# Tuning an antibody interface against YgiN

The target is the quinol monooxygenase YgiN from Microbacterium, and the binder is an antibody Fv.

Target sequence: MIRTILTFDVPLDRIDSILDAYEREDILQRSMDEAGGVAADISVATDGSGRVLVTALWPDEAAYQRWVDNPFRAESNGRLGELMNGVVGVGQTFRVMSGAEG

Starting design: VH: QVQLVQSGAEVKKPGASVKVSCKASGYTFTNRWMNWVRQATGQGLEWMGGMWVGTGQTGYAQKFQGRVTMTTNTAISTAYMELSSLRSEDTAVYYCVRVDFNYTPDPDLGWIGPWGQGTLVTVSS VL: QSVLTQPPSASGTPGQRVTISCSGSSSNIGLFSVSWYQQLPGTAPKLLIYSNNRRPSGVPDRFSGSKSGTSASLAIGGLQSEDEADYYCAALDLSGTLSLVFGGGTRLTVL

Structure prediction before any mutation:
Amino acid sequence: MIRTILTFDVPLDRIDSILDAYEREDILQRSMDEAGGVAADISVATDGSGRVLVTALWPDEAAYQRWVDNPFRAESNGRLGELMNGVVGVGQTFRVMSGAEG
Amino acid sequence: QVQLVQSGAEVKKPGASVKVSCKASGYTFTNRWMNWVRQATGQGLEWMGGMWVGTGQTGYAQKFQGRVTMTTNTAISTAYMELSSLRSEDTAVYYCVRVDFNYTPDPDLGWIGPWGQGTLVTVSS
Amino acid sequence: QSVLTQPPSASGTPGQRVTISCSGSSSNIGLFSVSWYQQLPGTAPKLLIYSNNRRPSGVPDRFSGSKSGTSASLAIGGLQSEDEADYYCAALDLSGTLSLVFGGGTRLTVL
């Protein structure tokens, strides 16, 4: 299993617009459906910093590669760019070694 | 398809200024980070600065701060780089370069490209 | 001097595998993906590798990239005479305001 994370810092008054754009484009669900991903979420830091976290869980590298090469990814990213002018994201990729369910 | 087409070669004297243009097509010009990179003959690539076209926010490399100005005309999807107080060591090919960011689920950030075809600026007396 | 460190030259014979290293820092390669460019004399840089290890359409699969920590590597398998060129690594950098940083370039000679 591969976990990917993306964080970006946005002005607090922009957060609702970004969450709305993610929902309007159905980005989380489409990325999982189109690539065979396991789960994805978008979260906002509770400390009032304006940090947004996007995570996704992929069964293997091949699923992650299918998302990166997917035309919907490129199209939705293009539309997001209007809302995300000046916003820089930082990301990481992890191999999941163990987990638990509640 | 995304294309960046630059203005033609220029010959300038020391102390003059040059303004290079870069016309973009195939994408929404205001939604990307536009950058300028130069390369002197036999030398490496050197970042000069970039501009978030939608906001007009610029950042310049320290070496060029005070001599470089980056602007746009969004009505014609064109970016400009002006370099003043030219010296012989400013002789180089100047490229515009788009950077495309990812804001979707995955960590892959910052596509560098495409590049313009380059504009030779020669500074000689 | 370049922000990313590459060897100034590399060489190989046809059919060999050659690697070119690129060393950066936590503010660039440690945070952002690495791109690699091929530059033939008198031409603009051509994208070979993006996102650390991905090839654009039209780039042969004998070109491959990898990243580990703050370093990256370009590998060229099945070396051919037309691979003789300059190769640059590039990444974003956040040590100050956002910028683009490049390696100093590696001149590859095919012997």

Numbering runs sequentially along each chain, not by an antibody scheme. The target's site includes helix residues such as Y22, W67, R73 and N77, strand residues such as L6 and V54, and a loop from M84 to G89. The heavy-chain CDR-H3 loop makes most of the starting contacts.

Every structure and binding effect here is a computer prediction, not a measurement. Each trial modifies the working design, the best so far, and is compared with it.

## Heavy-chain T104I

Problem: What happens when a CDR-H3 threonine becomes larger and nonpolar?

Solution: Heavy-chain T104I is predicted to weaken binding and is dropped. Threonine rests against target W67 and N77, while isoleucine also reaches I27, R73, S76 and L80. However, heavy-chain D106 trades its hydrogen bond to target W67 for one to Y64, and heavy-chain P105 leaves target Y22. A purely nonpolar side chain may suit this partly polar pocket poorly.

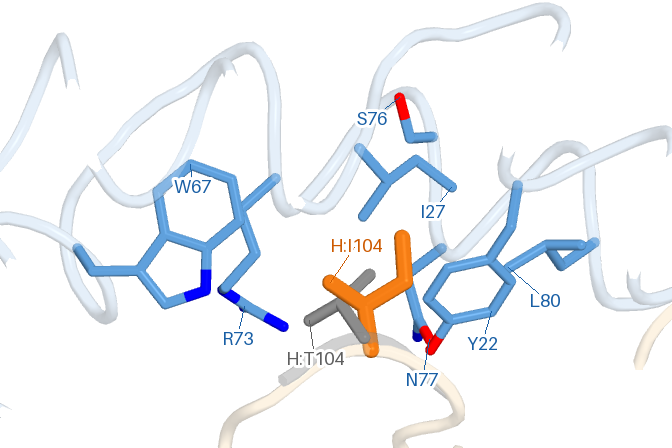
Heavy-chain T104I near target W67, S76 and N77, with the old side chain gray, the new one orange and target residues blue. The close-ups each come from a single predicted structure, whose polar contacts are dashed; the text counts only contacts that most of the models share.

## Heavy-chain L109I + light-chain L98R

Problem: Can one leucine change shape while another takes on a charge?

Solution: With heavy-chain L109I + light-chain L98R, predicted binding is far weaker, so neither stays. The heavy-chain leucine lies against target L6, G89 and V90, and the light-chain leucine against V88. The variant cannot be placed reliably. Arginine may be unwelcome beside a valine, but neither replacement is tested alone.

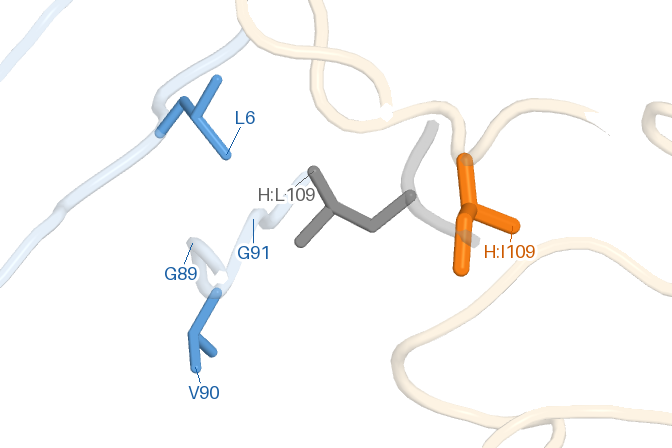
Heavy-chain L109I with target L6, G89 and V90.

## Heavy-chain W52N

Problem: Can asparagine stand in for the CDR-H2 tryptophan?

Solution: Heavy-chain W52N is predicted to weaken binding sharply and is discarded. Tryptophan covers target N85 and G86, and without it no dependable binding arrangement emerges. Its broad ring probably provides a surface for this loop that asparagine cannot.

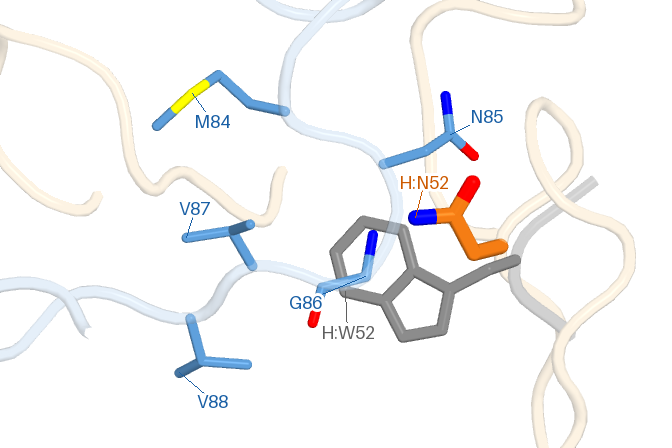
Heavy-chain W52N, overlaid on the earlier design's pose, beside target N85 and G86.

## Heavy-chain W52Q + Y103W

Problem: What if one aromatic ring goes and another grows?

Solution: Predicted binding is much weaker with heavy-chain W52Q + Y103W, and the pair is dropped. The original tyrosine sits against target L80, M84 and V87 and hydrogen-bonds to the loop's backbone. The variant's placement is uncertain. Losing heavy-chain W52 could be enough to explain this, so Y103W cannot be judged separately.

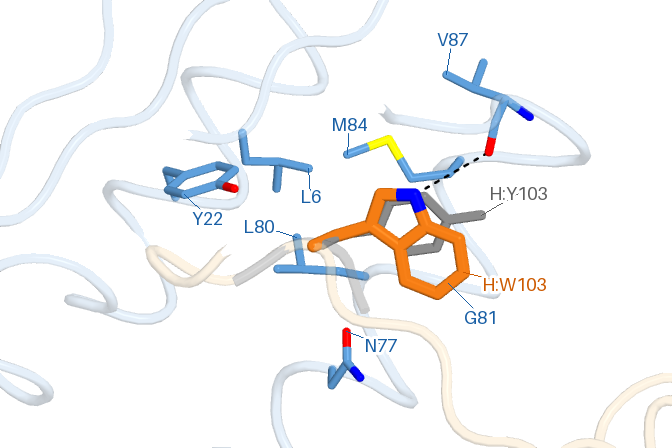
Heavy-chain Y103W among target L80, M84 and V87.

## Heavy-chain T55S + D108S

Problem: How does serine fare at these two positions?

Solution: Heavy-chain T55S + D108S gives weaker predicted binding and is set aside. At 55, packing against target N85 becomes a hydrogen bond. At 108, the salt bridge to target R73 disappears, and serine only grazes that region. The lost charge pairing is a plausible cause, though the two effects are not separated.

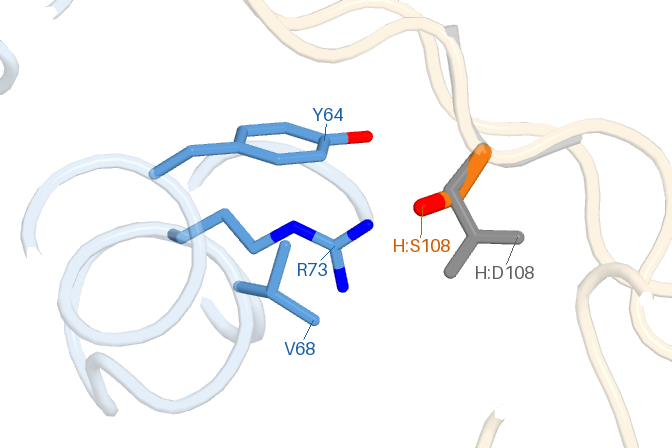
Heavy-chain D108S near target Y64, V68 and R73.

## Heavy-chain D108L + light-chain L98D

Problem: Can an aspartate and a leucine trade places?

Solution: Heavy-chain D108L + light-chain L98D is predicted to weaken binding greatly, and neither is kept. No trustworthy complex is available to inspect. The pair removes a charge partner for target R73 and puts a charge where leucine met target V88. Either could be costly.

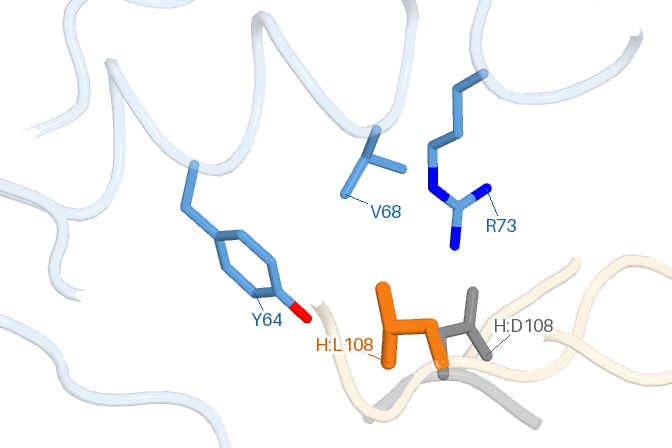
Heavy-chain D108L with target Y64, V68 and R73.

## Heavy-chain T55I + P105L

Problem: What do larger nonpolar side chains do in CDR-H2 and CDR-H3?

Solution: Predicted binding is stronger with heavy-chain T55I + P105L, and both enter the working design. Isoleucine rests on target N85 as threonine did. Proline touched target Y22, I27 and V54, while leucine lies against I27, L28, V54 and W67. The backbone hydrogen bond to target W67 passes from heavy-chain position 105 to 104. Leucine may fill this hydrophobic pocket better, or removing proline may relax the loop, but the gain belongs to the pair.

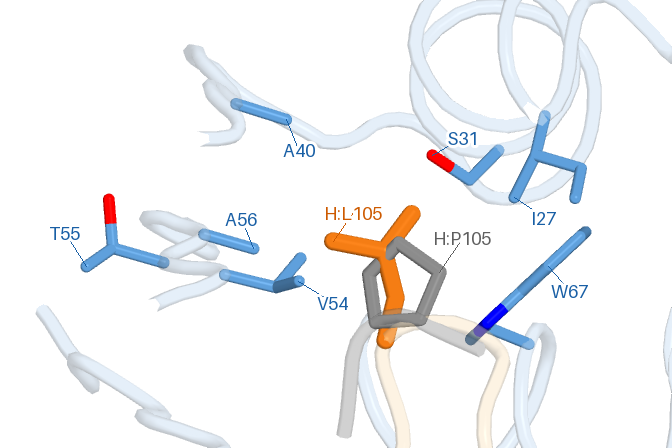
Heavy-chain P105L among target I27, V54 and W67.

## Heavy-chain L109Q

Problem: How does a polar side chain fare near the target's strands?

Solution: Heavy-chain L109Q is predicted to strengthen binding and is carried forward. Glutamine keeps leucine's contacts with target G89 and V90 but gives up L6. Meanwhile, heavy-chain F101, Y103 and T104 pick up target V88, F8 and L80, respectively. Glutamine's own contacts do not explain the gain, which may come from CDR-H3 settling differently.

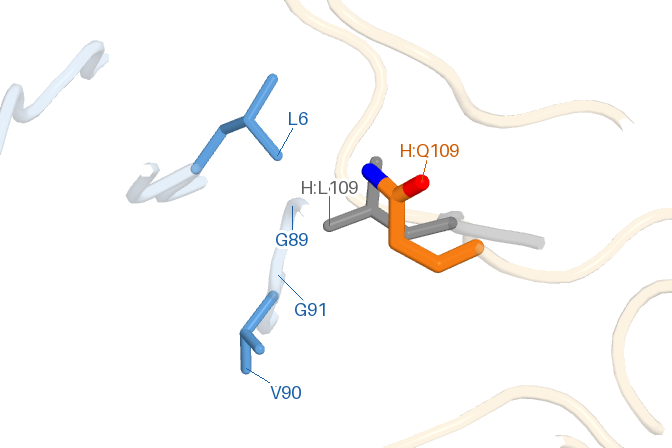
Heavy-chain L109Q beside target L6, G89 and V90.

## Heavy-chain Y103N + T104I

Problem: What if one CDR-H3 residue shrinks while its neighbor grows?

Solution: With heavy-chain Y103N + T104I, predicted binding is far weaker, and the working design stands. Asparagine keeps the backbone hydrogen bonds to target Y22 and N77 but loses tyrosine's packing with F8 and V87 and its hydrogen bond to V87. Isoleucine adds contact with target S76 but loses threonine's hydrogen bond to the R73 backbone. Both replacements may contribute.

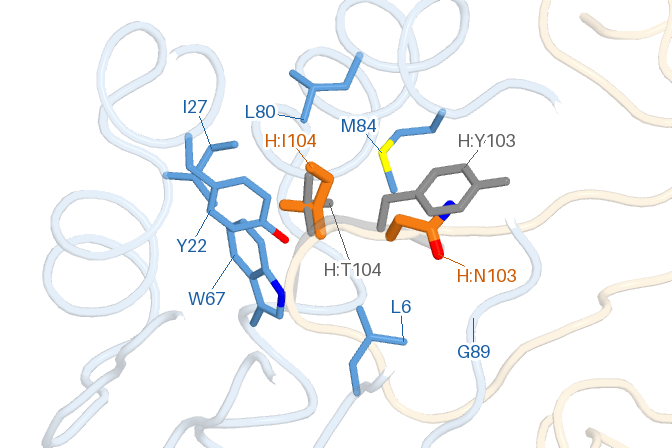
Heavy-chain Y103N + T104I with target Y22, W67, L80 and M84.

## Heavy-chain Y103M

Problem: Can a flexible, nonpolar side chain do the tyrosine's job?

Solution: Heavy-chain Y103M makes predicted binding much weaker and is dropped. Methionine still touches target M84 and V87, but loses contact with F8 and the hydrogen bond to the V87 backbone. This lone replacement suggests that the pocket favors tyrosine's particular combination of ring and hydroxyl.

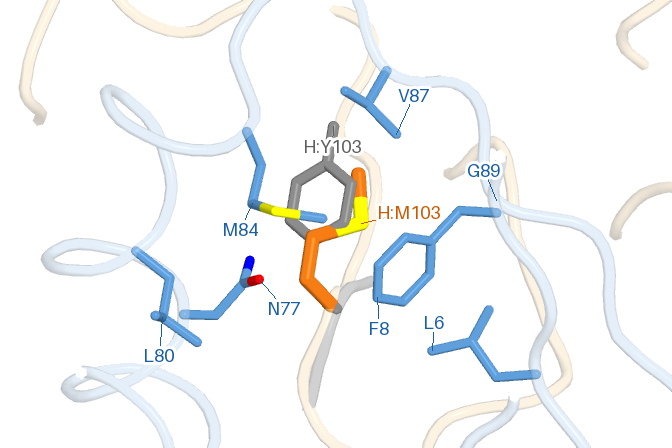
Heavy-chain Y103M near target F8, M84 and V87.

## Heavy-chain R32Y + L105D

Problem: What follows from removing a positive charge in CDR-H1 and adding a negative one in CDR-H3?

Solution: Predicted binding is about the same with heavy-chain R32Y + L105D, so neither is adopted. Both arginine and tyrosine merely brush target G78. Aspartate gives up leucine's packing with target Y22, L28 and W67, but gains a hydrogen bond to S31 and, through its backbone, bonds to Y22 and W67. These may offset the lost packing, so position 105 may not need to be hydrophobic.

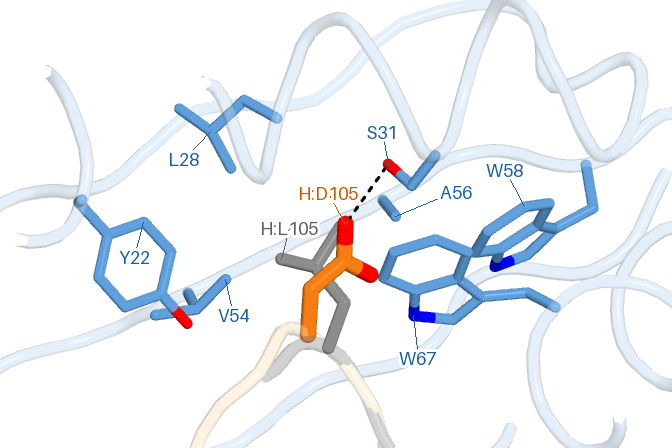
Heavy-chain L105D among target Y22, S31, V54 and W67.

## Light-chain S33D

Problem: Does a negative charge in CDR-L1 matter?

Solution: Light-chain S33D leaves predicted binding essentially unchanged and is not kept. Neither serine nor aspartate makes lasting contact with the target, which likely explains the indifference.

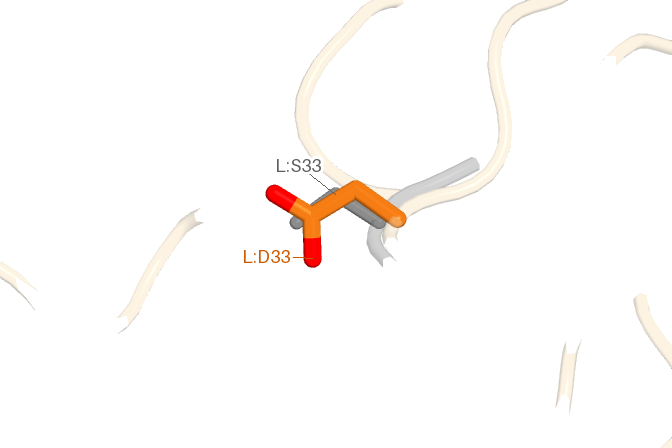
Light-chain S33D, with no target residue close enough to draw.

## Heavy-chain T104N

Problem: How does an amide compare with threonine's hydroxyl?

Solution: Heavy-chain T104N is predicted to strengthen binding and joins the working design. Asparagine preserves the hydrogen bonds to target W67 and the R73 backbone, and adds one to S76, though it leaves L80. Elsewhere, heavy-chain Y103 regains target L80, and light-chain R54 forms a salt bridge with target D69. Set beside isoleucine, this suggests that the pocket rewards hydrogen bonding over nonpolar bulk.

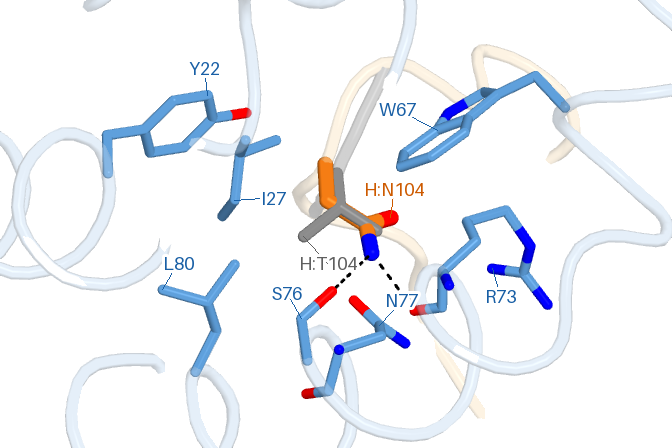
Heavy-chain T104N with target W67, R73, S76 and N77.

## Heavy-chain I55T + W111I

Problem: What if threonine returns to 55 and a CDR-H3 tryptophan shrinks?

Solution: Heavy-chain I55T + W111I makes little difference to predicted binding and is left out. Threonine touches target N85 as isoleucine did and adds a backbone hydrogen bond. Tryptophan only skimmed target R73, and its replacement has no consistent contact. This hints that P105L mattered more in the earlier pair, without proving it.

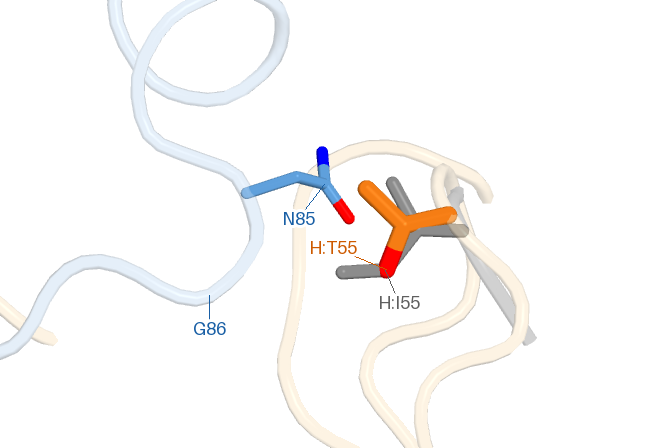
Heavy-chain I55T beside target N85 and G86.

## Heavy-chain Q57E

Problem: What does a negative charge do in CDR-H2?

Solution: Predicted binding holds level with heavy-chain Q57E, so glutamine stays. It makes no regular target contact, and glutamate only just reaches target G86, probably too lightly to matter.

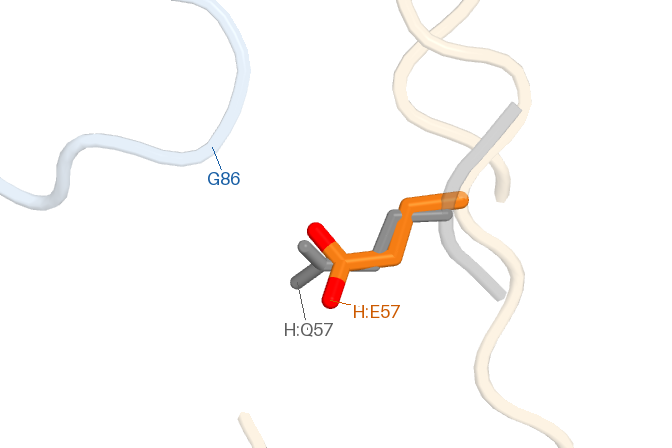
Heavy-chain Q57E near target G86.

## The final design

The best design carries heavy-chain T55I + T104N + P105L + L109Q. Its predicted binding is far stronger than the starting design's, and its interface is modelled with confidence.

Final design: VH: QVQLVQSGAEVKKPGASVKVSCKASGYTFTNRWMNWVRQATGQGLEWMGGMWVGIGQTGYAQKFQGRVTMTTNTAISTAYMELSSLRSEDTAVYYCVRVDFNYNLDPDQGWIGPWGQGTLVTVSS VL: QSVLTQPPSASGTPGQRVTISCSGSSSNIGLFSVSWYQQLPGTAPKLLIYSNNRRPSGVPDRFSGSKSGTSASLAIGGLQSEDEADYYCAALDLSGTLSLVFGGGTRLTVL

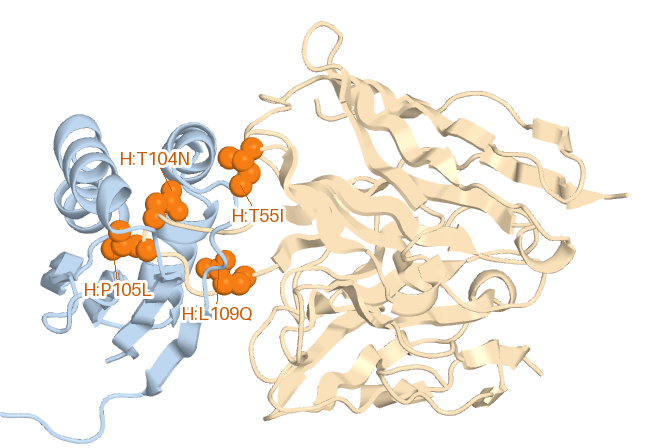
The final complex, with the target pale blue, the binder pale orange and side chains that differ from the start as orange spheres.

## What this target wants

The predictions favor an interface centered on heavy-chain CDR-H3, with tyrosine at 103 among target F8, L80, M84 and V87, and asparagine at 104 bonding to S76 and R73. Leucine suits 105, although aspartate appears tolerated, and glutamine beats leucine at 109. Heavy-chain D106 pairs with target R73, while tryptophan at heavy-chain 52 covers the loop around target N85.

The predictions argue against shrinking heavy-chain W52, replacing Y103 or putting isoleucine at 104. Charging light-chain L98, beside target V88, and removing heavy-chain D108 also look risky, though both are tested only in pairs and D108's salt bridge is absent from the final model. The replacements tried at the fringe, at heavy-chain 32, 57 and 111 and light-chain 33, bring no predicted gain.